Antibody substitutions at the surface of a bacterial DUF7668 protein

An aspartate sits among tyrosines on a strand of this bacterial DUF7668 domain-containing protein, a negative charge on a largely aromatic surface. The starting antibody Fv covered that strand with VH, while VL lay mainly against a neighbouring helix. All structures here were modelled, so every effect on binding is a prediction, not a measurement.

Target: MDLELSTFIPIIKEMVYHISIDDYASIERKGQNGDILVEDLAYVIHLYPYTIIPLPDEAFDLAESYFIEEKKSLDVYIPFWTKEEGRSDLMLALSCYINDGAEEVIIYDVYIP

Starting design: VH: QVQLQESGPGLVKPSETLSLTCTVSGFSVSRNHWHWVRQAPGKGLEWLGVIENPDDTRYNTPFTSRLTISVDTSKNQFSLKLSSVTAADTAVYYCARSQTFYFDHWGQGTLVTVSS VL: EIVLTQSPDFQSVTPKEKVTITCRASQSVIGFLHWYQQKPDQSPKLLIKHAPILVSGIPSRFSGSGSGTDFTLTINSLEAEDAATYYCQQMLSLPATFGQGTKLEIK

Predicted structure:
Amino acid sequence: MDLELSTFIPIIKEMVYHISIDDYASIERKGQNGDILVEDLAYVIHLYPYTIIPLPDEAFDLAESYFIEEKKSLDVYIPFWTKEEGRSDLMLALSCYINDGAEEVIIYDVYIP
Amino acid sequence: QVQLQESGPGLVKPSETLSLTCTVSGFSVSRNHWHWVRQAPGKGLEWLGVIENPDDTRYNTPFTSRLTISVDTSKNQFSLKLSSVTAADTAVYYCARSQTFYFDHWGQGTLVTVSS
Amino acid sequence: EIVLTQSPDFQSVTPKEKVTITCRASQSVIGFLHWYQQKPDQSPKLLIKHAPILVSGIPSRFSGSGSGTDFTLTINSLEAEDAATYYCQQMLSLPATFGQGTKLEIK
């Protein structure tokens, strides 16, 4: 059974909300930083010259997703949104999966294509 | 824990295709961004390209017509093919992983010599 | 393409001296500038990330500074094992680019 982006939208919105208010402790506590040090994530967001804001609903129209059958996970690539620019060049790369009946989202990377 | 290892022929004839494989262990190749970087003998580091997801690759401008980077998730590998090689393509080839704008893991590197 | 220019290309140094290597970017990389050490026949090793952030396990004699276009790697008391080639790197704008390298040798 393939995973759908819509299943993970609430968690992705909450994650970006925490980023937008500098709450990386919540991200680390939930294990959402994966292999990325939360300090690296925080530092990249802090250095970026525009203000990250919570994702509007339209942000998900720009998301690209890929189902990985052997891992049973959905890889999602979505732009951040900023107060100054709207859609940003700064991208969020995510791995989304179901673990023991619970939806989980892990950050792979923050990058500019 | 994460380890990258290049493999492939060390000698390639001019005009042929250079083909290398990077085997990833301790981490899934389906998660993250995977790069090829090379270094000609006695020279500096040159970035070749990245595969960001199955449908999204970026190649350094000089290589756009000759370079293909691909991933094989079943073997946990990603690969480089560089066609129509010349002596100028003689180099140590590295595979690397990136996150948050820097390379956090490198393979050991493999020397490929292009010679008739 | 963002060109990174290092200075000097080569320096012969005495142990315990302070060494400064500069990297200048052709356009701003904000603070996304990273430093690697490479010894002969080895892959590059990350020392400094995001301009001043020292990587865990790297000796405290290494430090980085700078922002925008001008960056510096400093070795405050050189040790013999620091003989290597040093590269700066950016990937804020693809293609990822490296400086041409700075080779340090021990007198």

Numbering is sequential along each chain. Antibody residues are marked VH or VL, and unmarked residues belong to the target. Each candidate was built on, and compared with, the current lead, initially the starting design.

1. VH H33L/Y102N replaced a histidine that hydrogen-bonded to D109 and packed against D109 and Y111, and a tyrosine that hydrogen-bonded to D40. Predicted binding was essentially unchanged, and the starting design remained the lead. Both bonds disappeared, though VH L33 still touched Y111. New hydrogen bonds from VH E52 to Y111 and VH Q99 to D35 may have compensated.

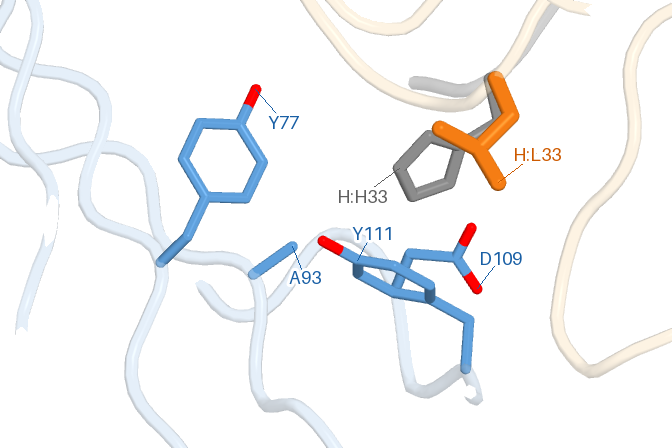
VH H33L, with the old side chain in gray, the new one in orange, and target residues including D109 and Y111 in blue. Each close-up shows one of several predicted models, with close polar atoms joined by dashes; the text counts only contacts that most of the models share.

2. VH Q99Y/F101Y changed a glutamine that grazed D35, I36, D40 and D109, and a phenylalanine nestled against V44, L90, Y111 and I112. The pair was predicted to weaken binding greatly. No reliable pose emerged, so crowding or a hydroxyl in a hydrophobic patch are only possible explanations.

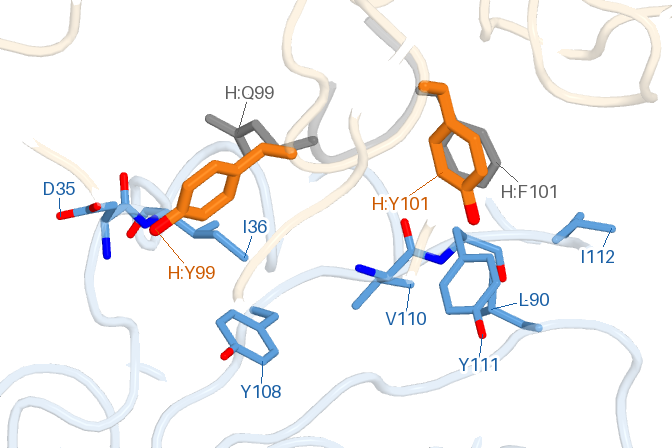
VH Q99Y/F101Y laid onto the earlier pose, near target D35, I36, L90 and Y111.

3. VL I30L/P52N altered an isoleucine resting on L47 and P49 and a proline at the edge of Y43. The modelled interface deteriorated sharply. VL L30 kept only P49, and VL N52 stayed marginal. Altered branching or the loss of proline's rigidity could have been responsible.

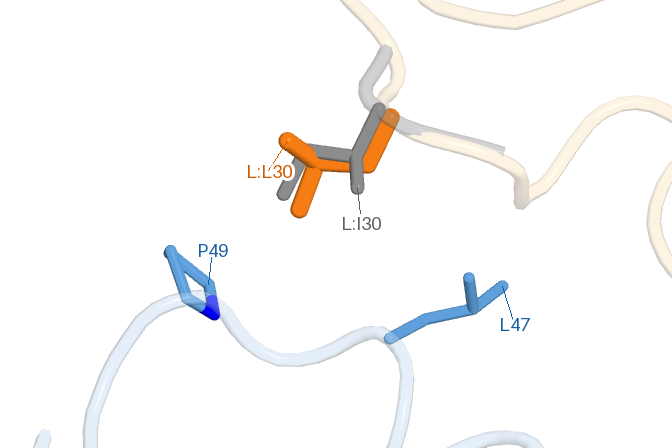
VL I30L beside target L47 and P49.

4. VH S30K lengthened a serine that lay loosely near I68, K71, D75 and Y108. It was predicted to impair binding. The lysine merely brushed D75, Y77 and Y108, while VH E52 lost its packing against Y111. These contacts offered no clear cause.

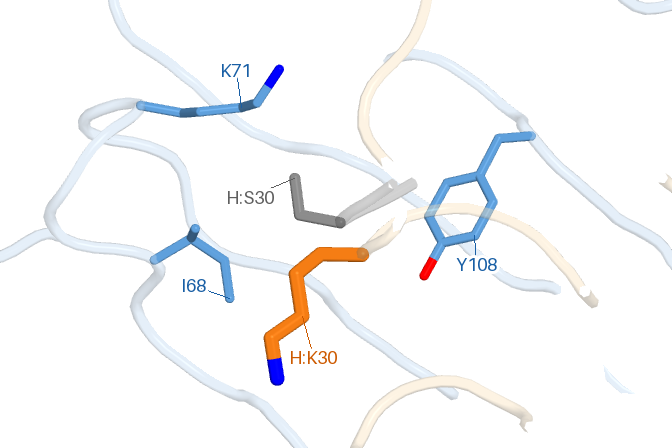
VH S30K near target I68, K71 and Y108.

5. VH S98A removed the hydroxyl from a CDR-H3 serine that scarcely reached D109. This was predicted to improve binding, and the candidate became the current lead. Alanine made no new contacts, so any benefit may have come from within the loop.

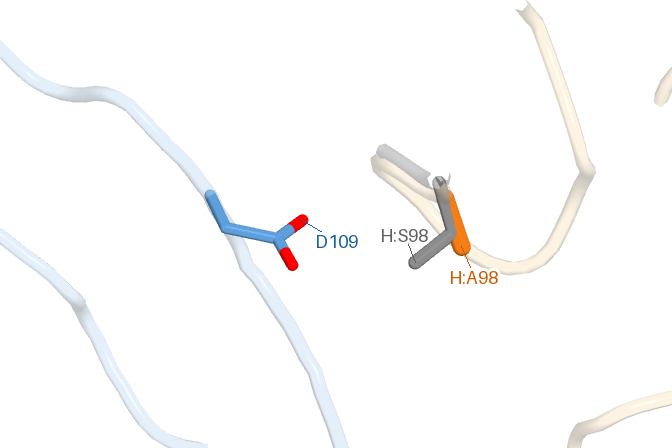
VH S98A beside target D109.

6. VH H33P and VL I30Y replaced the histidine at D109 and Y111 and an isoleucine that now touched only P49. The modelled interface deteriorated greatly. Proline touched D109 but lost the hydrogen bond and Y111, while tyrosine added no partner beyond P49. The histidine's loss plausibly hurt, though either substitution could have contributed.

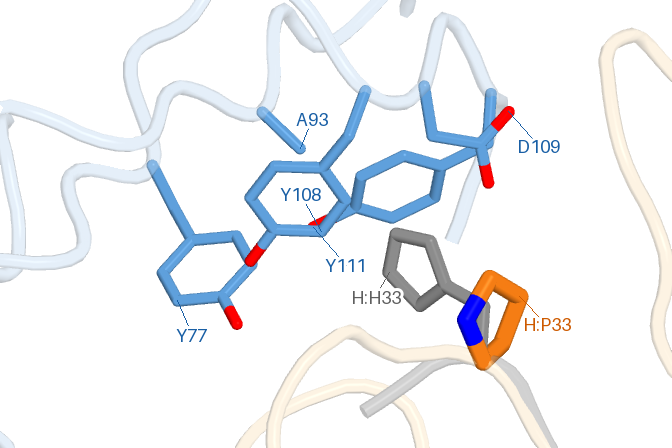
VH H33P facing target Y108, D109 and Y111.

7. VH A98F and VL H50T changed the alanine near D109 and a histidine lying against Y43. Together they were predicted to weaken binding severely. Threonine reached Y43 and L47, but phenylalanine gained nothing, and VH F27, VH H33 and VH E52 each lost packing. The bulky ring may have disturbed neighbouring loops.

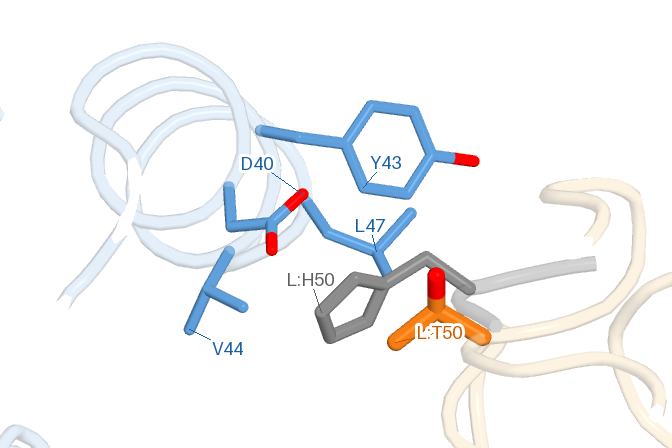
VL H50T beside target D40, Y43, V44 and L47.

8. VL F32M/L92N exchanged a phenylalanine packed against V44 and L47 and a leucine just touching I112. The combination was predicted to impair binding heavily. The antibody could not be placed with confidence, leaving lost hydrophobic coverage as a tentative explanation.

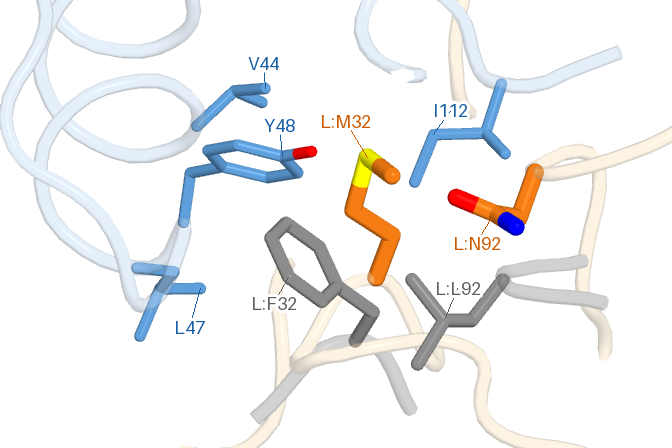
VL F32M/L92N with target V44, L47, Y48 and I112.

9. VH H33Y put a larger ring in place of the histidine contacting D109 and Y111. It was predicted to weaken binding drastically. There was no dependable pose to inspect, but tyrosine may have been too large for the space.

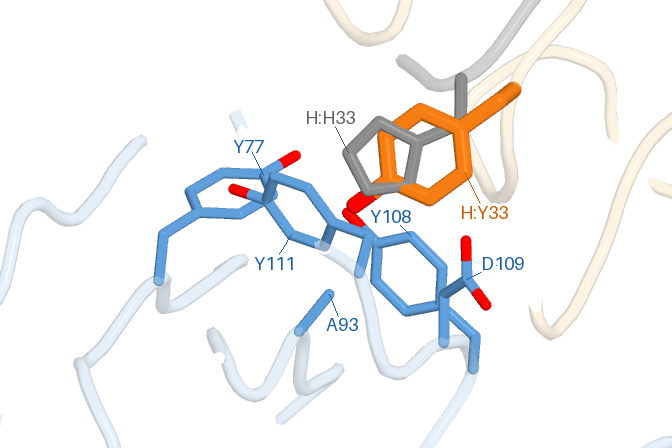
VH H33Y among target Y77, Y108, D109 and Y111.

10. VH H33L, this time alone, replaced the same D109-bonded histidine. The modelled interface deteriorated. Leucine retained Y111 but lost both bond and packing at D109, suggesting that those contacts were useful. The neutral result of candidate 1 implied that surrounding changes could mask their loss.

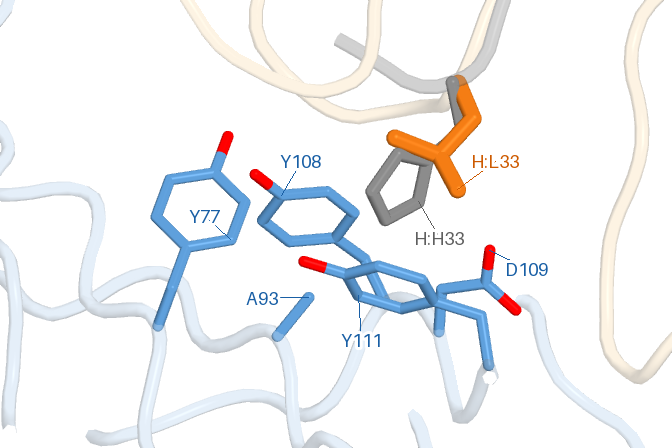
VH H33L near target Y108, D109 and Y111.

11. VH H33V/Q99W changed that histidine again, along with a glutamine now resting against I36. The pair was predicted to impair binding greatly, and its pose was uncertain. Valine's side chain cannot hydrogen-bond to D109, and tryptophan may have crowded CDR-H3, but their effects could not be separated.

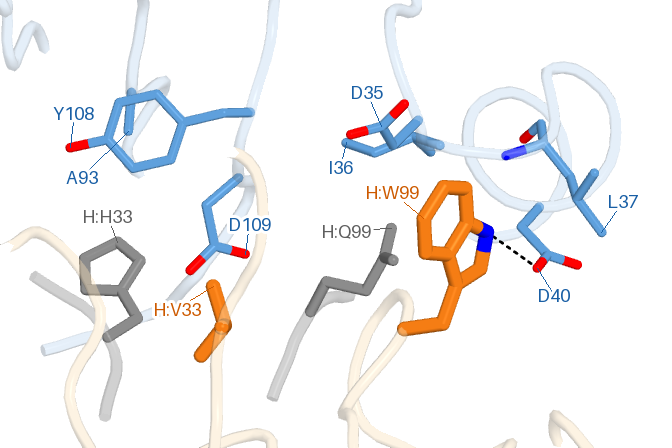
VH H33V/Q99W with target D35, I36, Y108 and D109.

12. VH E52L replaced a CDR-H2 glutamate lying against Y111. It was predicted to strengthen binding greatly and joined VH S98A in the current lead. Leucine packed against both Y111 and P113. Elsewhere, VH R58 reached P113, VH F101 reached V110, and VH Q99 hydrogen-bonded to D35. A nonpolar side chain probably suited the tyrosine and proline rings better than a carboxylate, which is costly to withdraw from water.

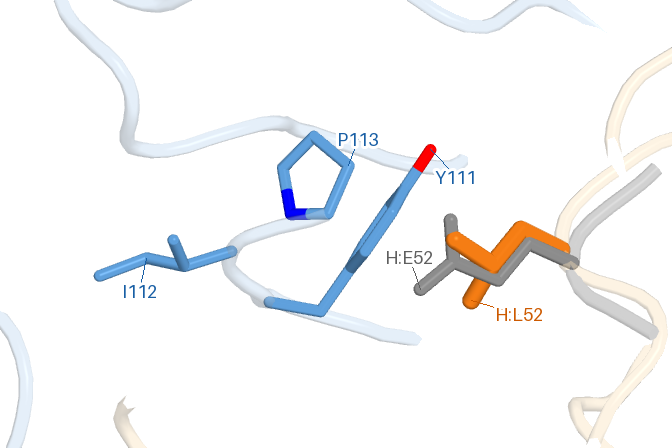
VH E52L beside target Y111, I112 and P113.

13. VH T100K changed a threonine that touched V44 and made a backbone hydrogen bond to D109. The modelled interface deteriorated sharply. Lysine contacted I36 and formed a salt bridge with D109, but the pose shifted and both original interactions vanished. The charge pairing apparently could not repay that rearrangement.

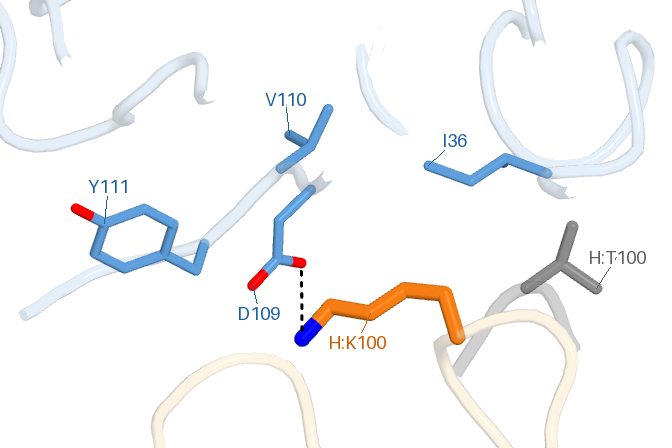
VH T100K near target I36, D109 and V110, with the old binder laid onto the new pose.

14. VH S30D/R58Q replaced a serine that now touched I68 and hydrogen-bonded to K71, and the arginine on P113. Predicted binding held about level, and the lead was retained. Aspartate packed against I68 and K71 but approached the like-charged D75, while glutamine made no lasting contact. Gains and losses may have been small or balanced.

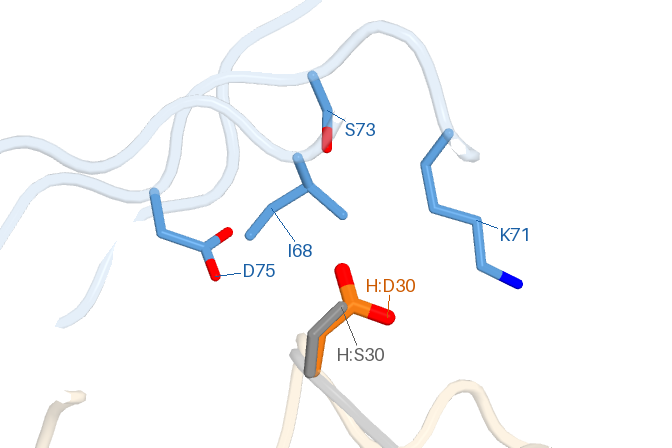
VH S30D near target I68, K71 and D75.

15. VH Q99R exchanged the glutamine that hydrogen-bonded to D35 and touched I36. It made little difference to predicted binding and was not kept. Arginine packed against both residues and formed a salt bridge with D35, perhaps trading one polar interaction for another of similar worth.

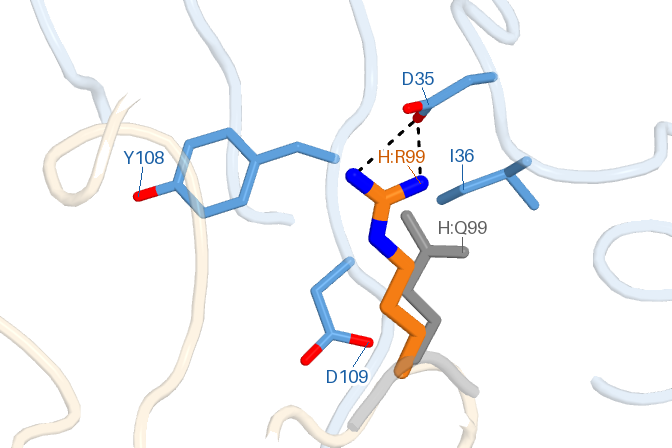
VH Q99R beside target D35 and I36.

16. VH R31S/T100L replaced an arginine lying against S95 and Y108 and the threonine at V44 and D109. The modelled interface improved, making this the current lead. Serine hydrogen-bonded to K71 and D75 and still touched Y108. Leucine preserved the backbone bond to D109 while packing against I36, D40, V44 and V110. Either set of gains might have outweighed the losses, which included the bond from VH Y102 to D40.

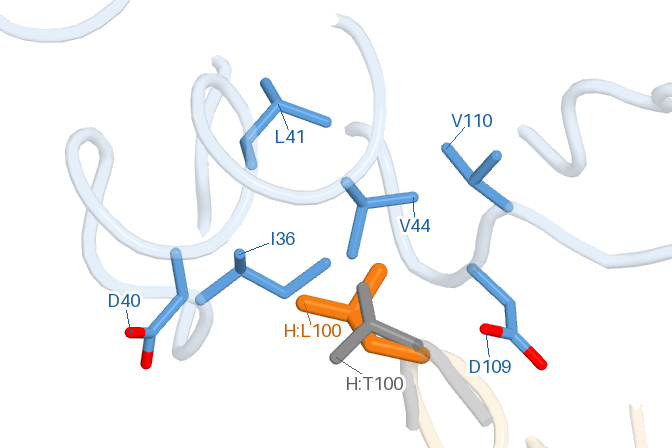
VH T100L among target I36, D40, V44, D109 and V110.

17. VL I30W enlarged the isoleucine contacting L47 and P49. Predicted binding stayed much the same, so the lead stood. Tryptophan covered Y48 and P49, while VL F32 gained Y48 and VL H50 gained L47. The packing seemed to have been redistributed without net benefit.

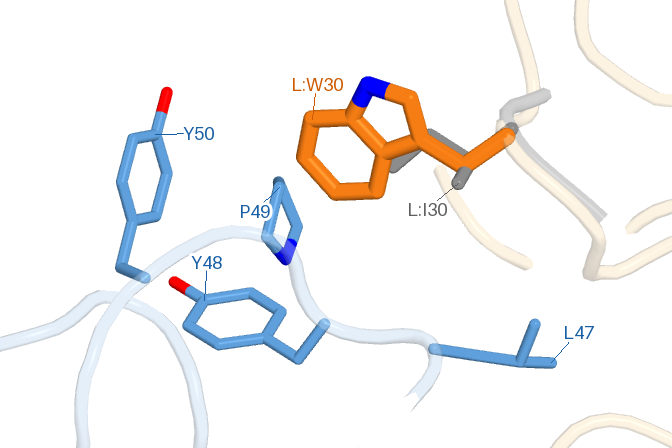
VL I30W beside target L47, Y48 and P49.

The best design overall was candidate 16, carrying VH R31S/E52L/S98A/T100L. It was predicted to bind far better than the starting design, and its interface was modelled with confidence.

Final design: VH: QVQLQESGPGLVKPSETLSLTCTVSGFSVSSNHWHWVRQAPGKGLEWLGVILNPDDTRYNTPFTSRLTISVDTSKNQFSLKLSSVTAADTAVYYCARAQLFYFDHWGQGTLVTVSS VL: EIVLTQSPDFQSVTPKEKVTITCRASQSVIGFLHWYQQKPDQSPKLLIKHAPILVSGIPSRFSGSGSGTDFTLTINSLEAEDAATYYCQQMLSLPATFGQGTKLEIK

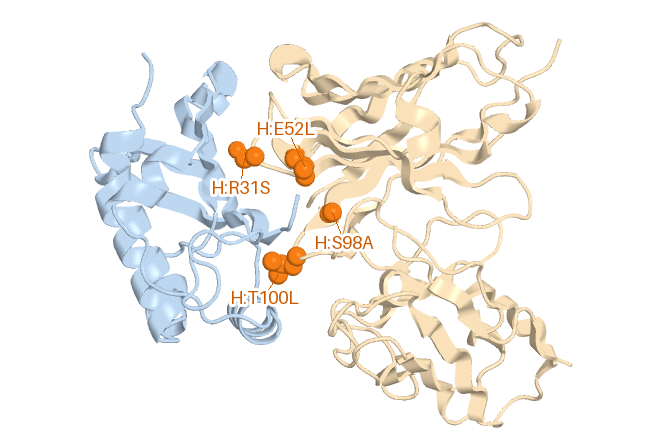
The final complex, with the target in pale blue, the antibody in pale orange, and side chains that differ from the start as orange spheres.

Against this target, the predictions favored hydrophobic packing at the centre: VH L52 on Y111 and P113, VH F101 on the patch around V44, L90 and I112, and VH L100 near I36 and V44 with its backbone bond to D109 intact. That last leucine was only tested together with VH S31, a small polar partner for K71 and D75. Histidine was preferred at VH 33, facing D109, and alanine at VH 98. Around this core, VH R97 and VL K49 paired with D35 and D40, while VL I30 and VL F32 covered L47. Arginine was tolerated at VH 99, as was tryptophan at VL 30.

The predictions disfavored glutamate at VH 52, lysine at VH 30 or VH 100, and tyrosine at VH 33. Large aromatics at VH 98 or VH 99 also fared poorly, although they appeared only in pairs of substitutions. A new salt bridge was not, by itself, enough to improve predicted binding.